The target is a HutD family protein from Kineosporiaceae: MQTVRYAEAAEQRWRNDGGVTRELFRDERWRLSVATIEAAGEFSKFDGLDRVFVVAQGVIELTVNGHVHLLEAGEMLRFTGEDLVSAVPEGEVKAVNVMARRPLRARVRIDQWTSGLALVSLRTLDGYLDVDNSASAEEGRFVVVEEIA

The starting antibody Fv, numbered sequentially along its heavy (H:) and light (L:) chains, is: VH: DVQLQESGPSLVKPSQTLSLTCSVTGDSNTKRAWSWIRKFPGNRLEYMGFVDSNGKTEYNPSLKSRISITRDTSKNQYYLDLNSVTTEDTATYYCANLALRYWGQGTLVTVSA VL: DIVLTQSPATLSVTPGNSVSLSCRASQSIEDELHWYQQKSHESPRLLIKYASRLMSGIPSRFSGSGSGTDFTLSINSVETEDFGMYFCQQFYTPPRTFGGGTKLEIK

In silico complex, binder last:
Amino acid sequence: MQTVRYAEAAEQRWRNDGGVTRELFRDERWRLSVATIEAAGEFSKFDGLDRVFVVAQGVIELTVNGHVHLLEAGEMLRFTGEDLVSAVPEGEVKAVNVMARRPLRARVRIDQWTSGLALVSLRTLDGYLDVDNSASAEEGRFVVVEEIA
Amino acid sequence: DVQLQESGPSLVKPSQTLSLTCSVTGDSNTKRAWSWIRKFPGNRLEYMGFVDSNGKTEYNPSLKSRISITRDTSKNQYYLDLNSVTTEDTATYYCANLALRYWGQGTLVTVSA
Amino acid sequence: DIVLTQSPATLSVTPGNSVSLSCRASQSIEDELHWYQQKSHESPRLLIKYASRLMSGIPSRFSGSGSGTDFTLSINSVETEDFGMYFCQQFYTPPRTFGGGTKLEIK
Repeated sequence: MQTVRYAEAAEQRWRNDGGVTRELFRDERWRLSVATIEAAGEFSKFDGLDRVFVVAQGVIELTVNGHVHLLEAGEMLRFTGEDLVSAVPEGEVKAVNVMARRPLRARVRIDQWTSGLALVSLRTLDGYLDVDNSASAEEGRFVVVEEIA
Repeated sequence: DVQLQESGPSLVKPSQTLSLTCSVTGDSNTKRAWSWIRKFPGNRLEYMGFVDSNGKTEYNPSLKSRISITRDTSKNQYYLDLNSVTTEDTATYYCANLALRYWGQGTLVTVSA
Repeated sequence: DIVLTQSPATLSVTPGNSVSLSCRASQSIEDELHWYQQKSHESPRLLIKYASRLMSGIPSRFSGSGSGTDFTLSINSVETEDFGMYFCQQFYTPPRTFGGGTKLEIK
């Protein structure tokens, strides 16, 4: 198990200045990041990637190809990296992004501490990679990436 | 706890502008988006629109020629202006957050000659 | 606009009995249907989001079901505090719209 502290992850500012992204993990198959979203704007496109967007903290209105979704903490939405996506946050929003290179698919859920390829705490935003059935490093709810296949 | 309170006149004459204020307390997040909703006699609810942290708005198309929603972030206050009112605009007016989870207590506005 | 039609308009029930309230959408809204309660002299309260997700702090006697165009709010063993108005609301396509409401009253 490897721990990736949210506070120590490198921050990349968005071109539109509407937020920042912290990448927790990437390889040739998939990526894991946390976005901080503070202003309305369009999402960047990511050709060939499918996305699972999970709200860890806050409330956000997403419009995906003209359909509106209102998401709160612990809620998620799947869309493609090519979709036209815009967002209106209600205050500061922390979101976990799981992106998988097509045709791979990420299996993602919200759960308490459990085994998985990665866990991201909804409260602290810390990441835990390659988690077996060991004792919990912290309590609460997590974004659990179970499988990339 | 987040608390919202609507204030403004309870009686407005036809053709005038209805102006209401939403005051927010108990919330340190000044970047929230805020909505206005009204309930007509007979219990019909209508979503009017919102203003976001940057002052951008989205309005119900049925109102877009008459409605203005604005904010003063330094006062944590949010404003509704509805122009050219008629008796059909008589309603209880609520402010709420974007998710419609936090609501004000509502204020009845009567439009009458 | 998406029209939400609620039925019945009024539902009289003896406390302890169970009821079901209907909301029908004019077109498919998938699961993007939300339920609110409004008691006399109170503001609306969100009960259920996404057709079936019960909000924290809402009693488990409330439940929701449905997808597409037909949705149901169920109250198992109605309590006296449950009387009031119930509204469905969609956020699938702008503008956001509400149903006409069902009044739940004591029989």

All structures and outcomes here are computed, so statements about binding describe predicted interface quality and rest on no experiment.

The first step combines H:Ala33 to Gly, H:Ala99 to Pro and L:Phe91 to Tyr, and is predicted to impair binding severely. The alanines, in CDR-H1 and CDR-H3, graze target Glu90, while L:Phe91 in CDR-L3 rests against Glu61, Val68 and Leu70 (unprefixed residues are always the target's). The variant cannot be placed reliably. Glycine and proline may disturb the loops, but no single mutation can be blamed.

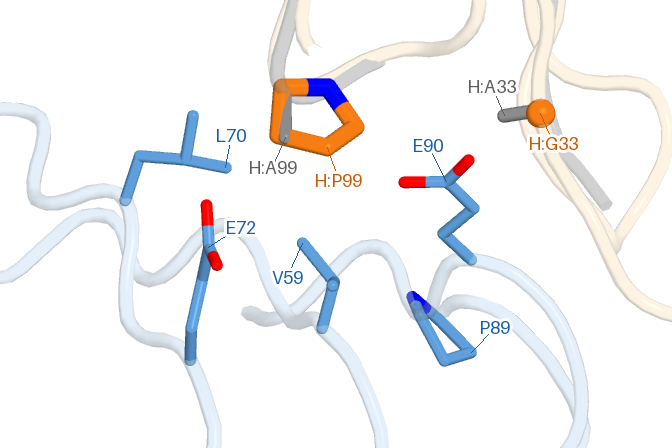
H:Ala99 to Pro and H:Ala33 to Gly are overlaid on the earlier pose near Leu70 and Glu90, with old side chains gray, new ones orange and target residues blue. These views use one predicted model apiece and draw its polar contacts as dashes; the text goes by what most predictions agree on, which may be fewer bonds.

On its own, H:Ala99 to Trp is strongly disfavored by the calculation. The alanine lies just within reach of Val59, Leu70, Glu72 and Glu90. Tryptophan yields no dependable pose, probably because its large ring has no room there.

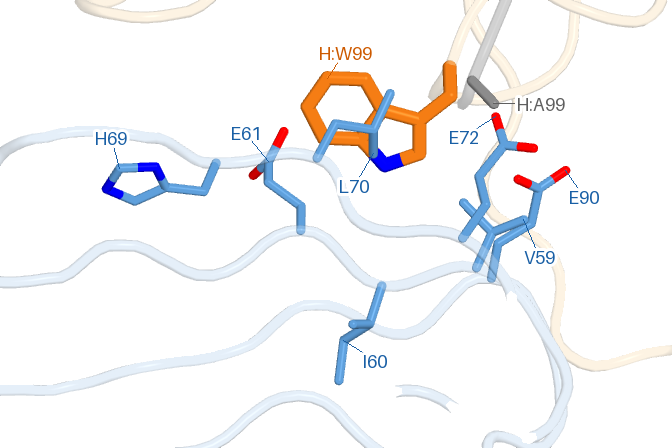
H:Ala99 to Trp is overlaid among Val59, Leu70, Glu72 and Glu90.

Together, H:Lys31 to Glu, H:Ser53 to Arg and H:Asn97 to Arg are predicted to be very harmful. Originally, H:Lys31 in CDR-H1 bonds backbone to backbone with Gly91, H:Ser53 in CDR-H2 brushes Glu38, and H:Asn97 in CDR-H3 hydrogen-bonds to Glu90. The new arrangement is uncertain, though losing the compact asparagine beside Glu90 could contribute.

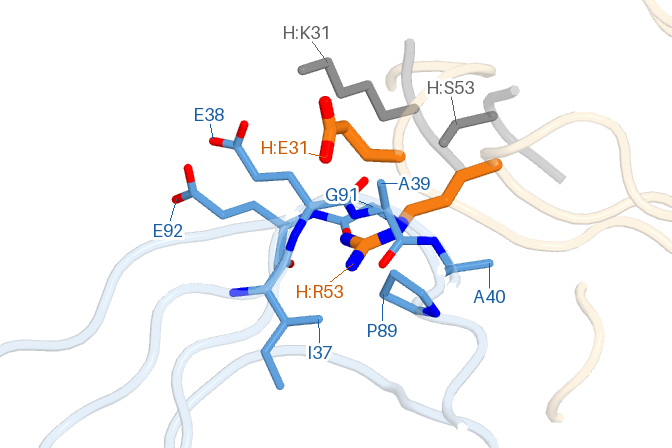
H:Ser53 to Arg and H:Lys31 to Glu are overlaid near Glu38 and Gly91.

Within CDR-H3, pairing H:Leu98 to Asp with H:Arg101 to Met is predicted to impair binding greatly. The leucine lies against Glu90 and the arginine forms a salt bridge with Glu72. No trustworthy complex emerges, perhaps because both mutations make the loop more negative opposite an acidic surface. The starting sequence remains the best design so far.

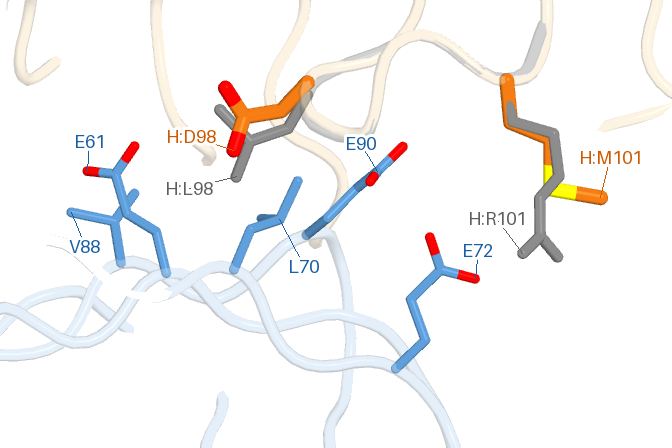
H:Leu98 to Asp and H:Arg101 to Met are overlaid near Glu61, Glu72 and Glu90.

The next step brings H:Asn54 to Arg, L:Thr93 to Ile and L:Arg96 to Lys, which the calculation strongly favors. In CDR-H2, the asparagine only skims Ala39 and Ala40, whereas the longer arginine packs against Ala39 and donates a hydrogen bond to the Asp17 backbone. In CDR-L3, L:Ile93 stays marginal to His67, L:Lys96 preserves the salt bridge with Glu61, and nearby L:Tyr92 gains a hydrogen bond to His67. The credit cannot be divided from this step, and all three mutations are carried forward.

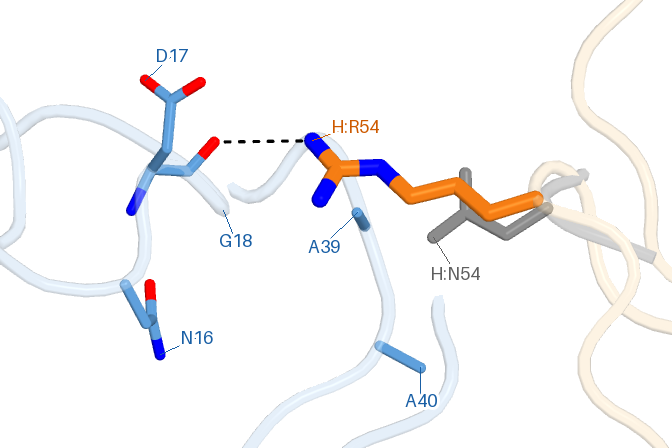
H:Asn54 to Arg is shown with Asp17, Ala39 and Ala40.

Adding H:Asn29 to Asp and H:Phe50 to Leu is predicted to improve binding. H:Asp29 remains peripheral in CDR-H1, and the smaller H:Leu50 in CDR-H2 loosens contact with Val88, so their own contacts explain little. The benefit may be indirect: H:Ala33 settles against Glu90, H:Asp52 hydrogen-bonds to the Ala40 backbone, and H:Arg54 gains a salt bridge with Asp17, although H:Arg101 loses its bridge to Glu72. This becomes the best design so far.

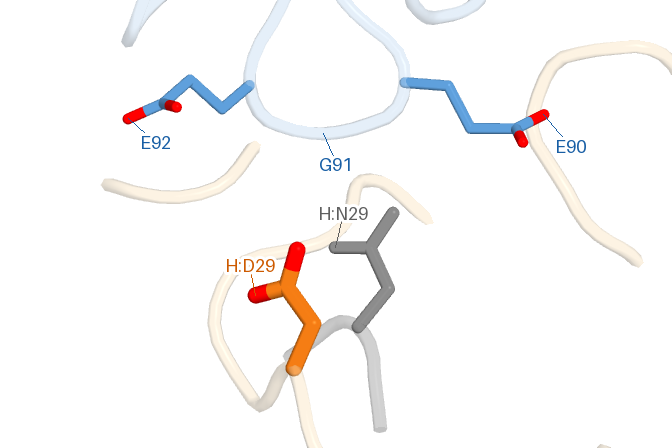
H:Asn29 to Asp appears beside Glu90, Gly91 and Glu92.

Reverting L:Lys96 to Arg is predicted to be harmful. Either side chain pairs with Glu61, but with arginine the bridge from H:Arg54 to Asp17 disappears while that from H:Arg101 to Glu72 returns. The bulkier charged group may shift how the antibody sits. Lysine stays.

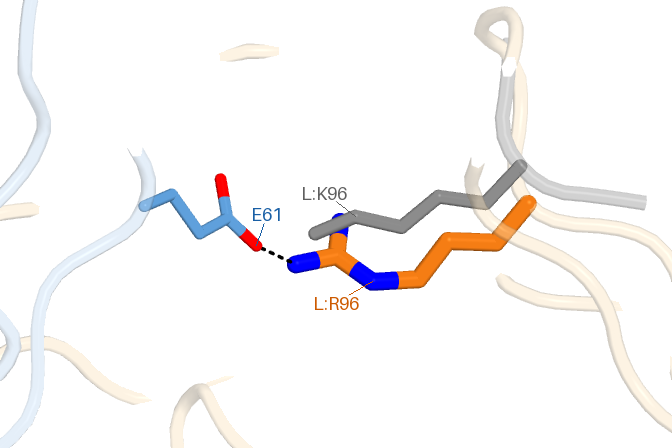
L:Lys96 to Arg is drawn with Glu61.

The calculation disfavors L:Arg53 to Lys in CDR-L2. Arginine forms a salt bridge with Glu75, which lysine scarcely reaches. Since the charge is unchanged, arginine's length and broad hydrogen-bonding tip seem to matter here, and it is retained.

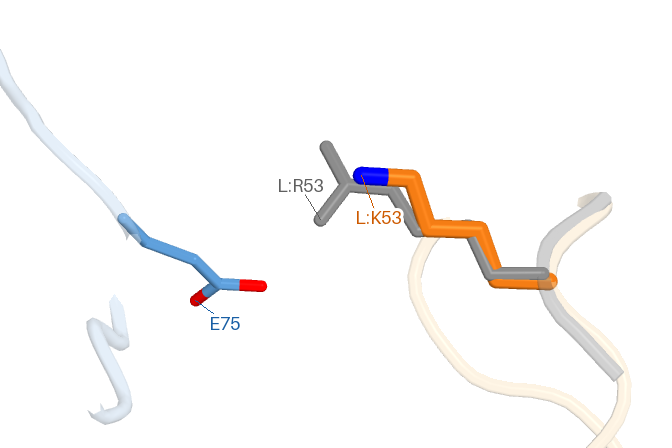
L:Arg53 to Lys is shown beside Glu75.

Changing H:Arg54 to Tyr is predicted to impair binding. Despite lying near the positive Arg13, the arginine makes salt bridges with Asp17 and Glu38 and bonds to the Asp17 backbone. Tyrosine only leans on Glu38 and Ala39, and this packing apparently cannot replace the polar contacts.

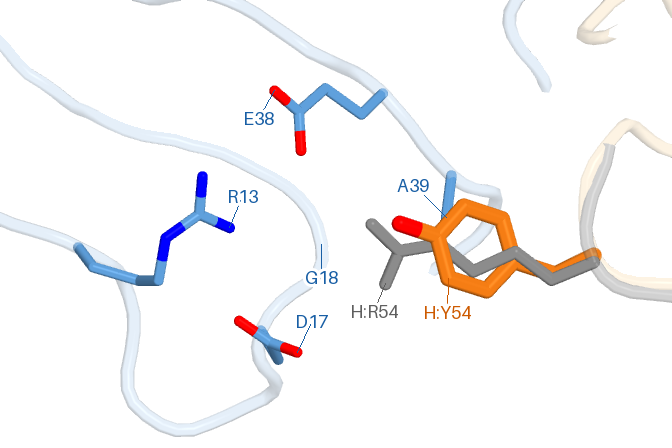
H:Arg54 to Tyr appears among Arg13, Asp17, Glu38 and Ala39.

A step joining H:Leu98 to Arg with L:Lys49 to Thr is heavily disfavored. In the best design so far, H:Leu98 nestles against Glu61, Val88 and Glu90, and the framework residue L:Lys49 forms salt bridges with Glu72 and Glu75. The variant has no credible placement, and either disrupted packing or the missing lysine charge could be responsible.

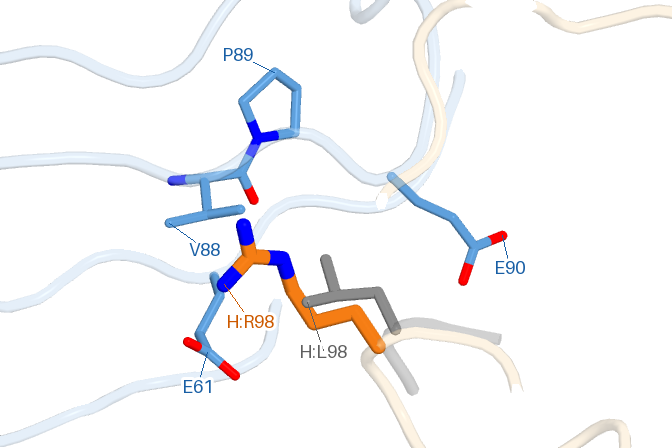
H:Leu98 to Arg is overlaid near Glu61, Val88 and Glu90.

In CDR-L3, L:Pro94 to Glu is predicted to be harmful. Glutamate keeps the proline's contact with Val68 but brings a negative charge close to Glu61, and H:Arg54 loses its bridge to Asp17. These costs seem to outweigh new packing of L:Glu32 against His69 and L:Ile93 against His67.

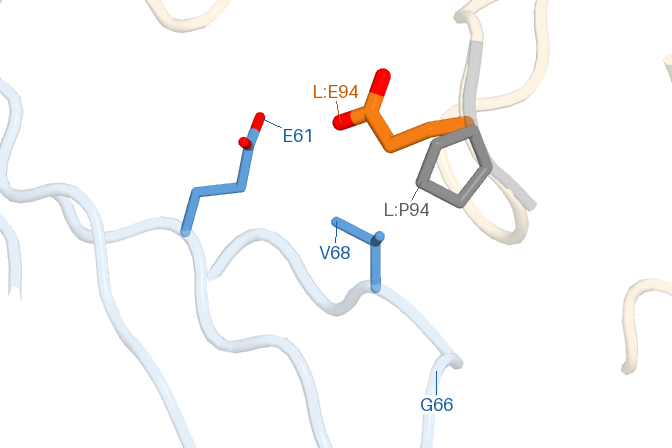
L:Pro94 to Glu is drawn with Glu61, Gly66 and Val68.

With H:Leu98 to Trp and L:Tyr50 to Leu, predicted binding is sharply impaired. The first puts a large ring where leucine fits against Val88, and the second removes a CDR-L2 tyrosine that hydrogen-bonds to the Leu70 backbone. Without a reliable structure, crowding and the lost bond both remain possible causes.

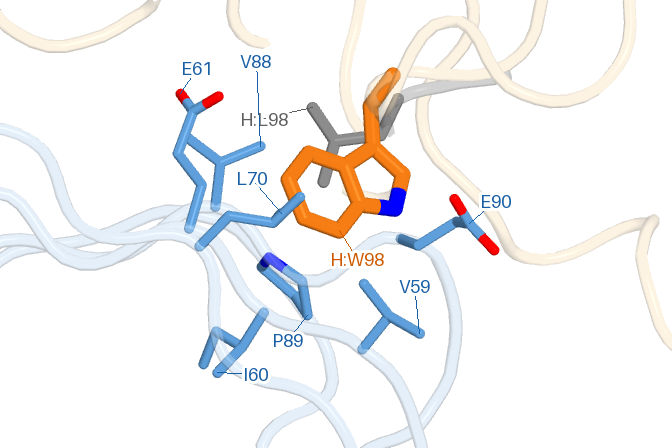
H:Leu98 to Trp is overlaid among Glu61, Leu70, Val88 and Glu90.

Alone, H:Leu98 to Lys is predicted to be very harmful. The leucine's packing gives way to an unresolved pose. A positive charge might look attractive between Glu61 and Glu90, but this spot probably needs a branched, nonpolar group against Val88 and the carbon stems of those glutamates.

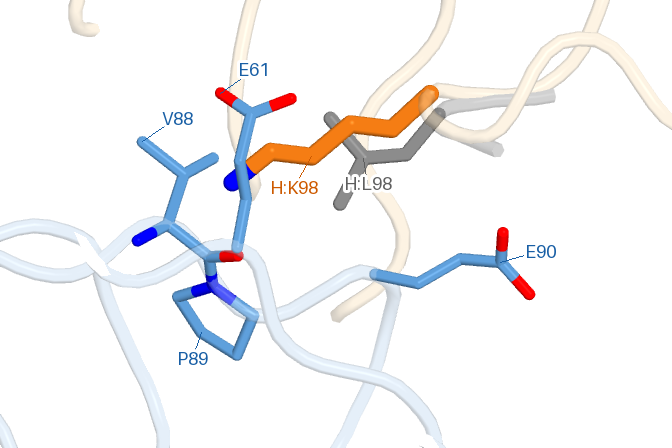
H:Leu98 to Lys is overlaid beside Glu61, Val88 and Glu90.

Combining H:Asp52 to Pro with H:Leu98 to Phe is strongly disfavored by the calculation. Proline in CDR-H2 lacks the polar groups of the aspartate, which bonds to the Ala40 backbone, and phenylalanine is wider and more rigid than leucine. Either could explain the result, since the new contacts are too uncertain to read.

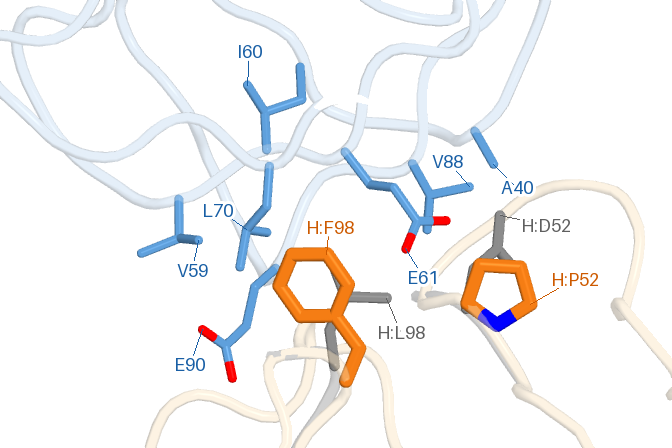
H:Leu98 to Phe and H:Asp52 to Pro appear with Ala40, Glu61, Val88 and Glu90.

When H:Arg54 to Lys accompanies H:Leu98 to Trp, the pair is predicted to impair binding severely. Lysine keeps the charge facing Asp17 and Glu38, yet no convincing pose forms. Tryptophan has now fared badly with different partners, which suggests excess bulk without isolating it.

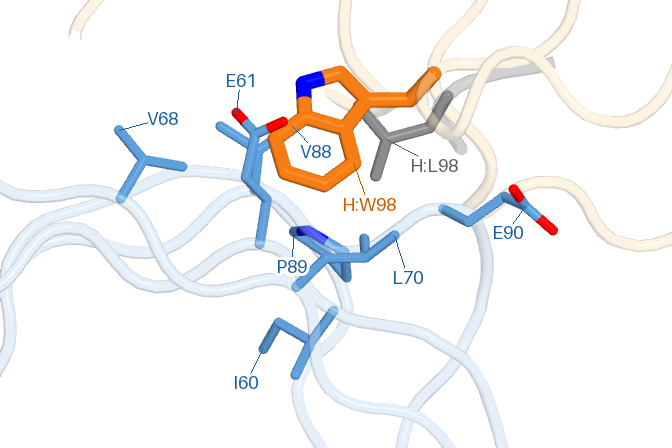
H:Leu98 to Trp is overlaid near Glu61, Val68, Val88 and Glu90.

Made together, H:Arg54 to Tyr, L:Lys49 to Ser and L:Tyr92 to His are predicted to be highly harmful. They remove the charges facing Asp17, Glu38, Glu72 and Glu75, and replace the ring that packs and hydrogen-bonds with His67. The complex cannot be modelled with confidence. Because H:Arg54 to Tyr alone costs less, the light-chain mutations probably add to the damage.

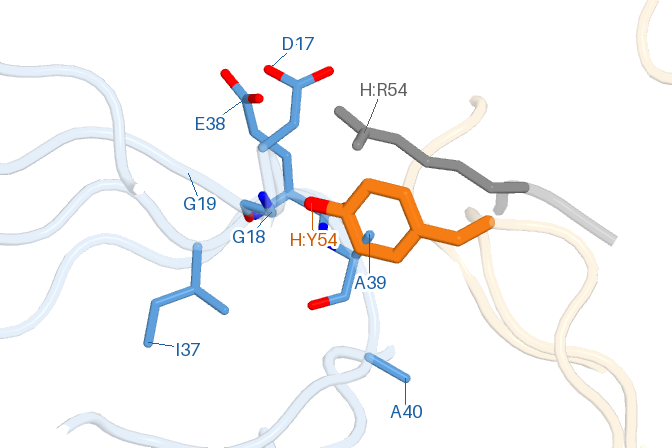
H:Arg54 to Tyr is overlaid beside Asp17, Glu38 and Ala39.

In CDR-L1, L:Glu32 to Arg is predicted to be helpful. Arginine keeps the glutamate's hydrogen bond to His69 and adds one to the Val68 backbone. L:Tyr50 now packs against Leu70 and L:Ile93 against His67, while H:Ala99 loses a backbone hydrogen bond to Glu90. A long, positive hydrogen-bond donor plausibly suits this strand and its acidic surroundings, and the mutation is kept.

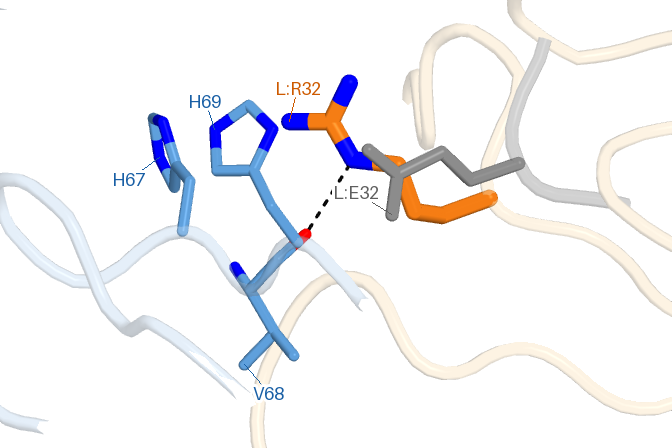
L:Glu32 to Arg is shown with His67, Val68 and His69.

The best design overall, strongly favored over the start by the calculation, carries H:Asp29, H:Leu50, H:Arg54, L:Arg32, L:Ile93 and L:Lys96: VH: DVQLQESGPSLVKPSQTLSLTCSVTGDSDTKRAWSWIRKFPGNRLEYMGLVDSRGKTEYNPSLKSRISITRDTSKNQYYLDLNSVTTEDTATYYCANLALRYWGQGTLVTVSA VL: DIVLTQSPATLSVTPGNSVSLSCRASQSIEDRLHWYQQKSHESPRLLIKYASRLMSGIPSRFSGSGSGTDFTLSINSVETEDFGMYFCQQFYIPPKTFGGGTKLEIK

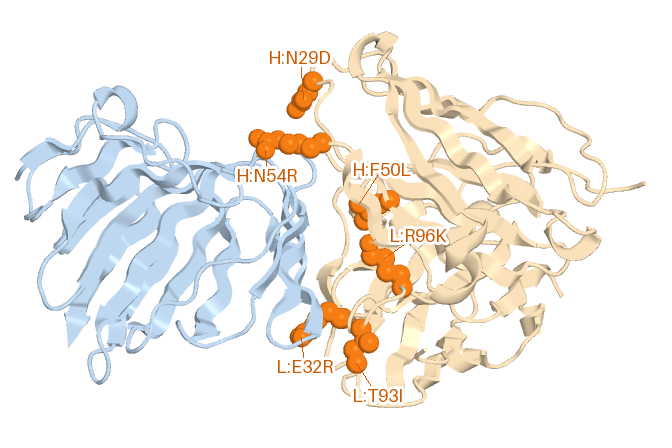
The whole final complex has the target in pale blue, the binder in pale orange and side chains that differ from the start as orange spheres.

Against this target, the predictions favor positive side chains matched to the acidic surface: H:Arg54 at Asp17 and Glu38, L:Lys49 at Glu72 and Glu75, L:Arg53 at Glu75, and L:Lys96 at Glu61. Shape counts alongside charge, since neither L:Arg53 nor L:Lys96 accepts an arginine-lysine swap without cost. Along the strand from His67 to Leu70, the favored design uses L:Arg32, L:Tyr50 and L:Tyr92 to hydrogen-bond with the target backbone. Around Val88, Glu90 and Leu70, it keeps a compact polar H:Asn97, an aliphatic H:Leu98 and a small H:Ala99.

The predictions argue against putting a charge in place of H:Leu98, a large ring in place of H:Ala99 or an acid in place of L:Pro94, and against giving up the salt bridges of H:Arg54 or L:Arg53. Aromatic replacements for H:Leu98 and removal of the L:Lys49 charge also look unfavorable, though that evidence comes only from combined mutations.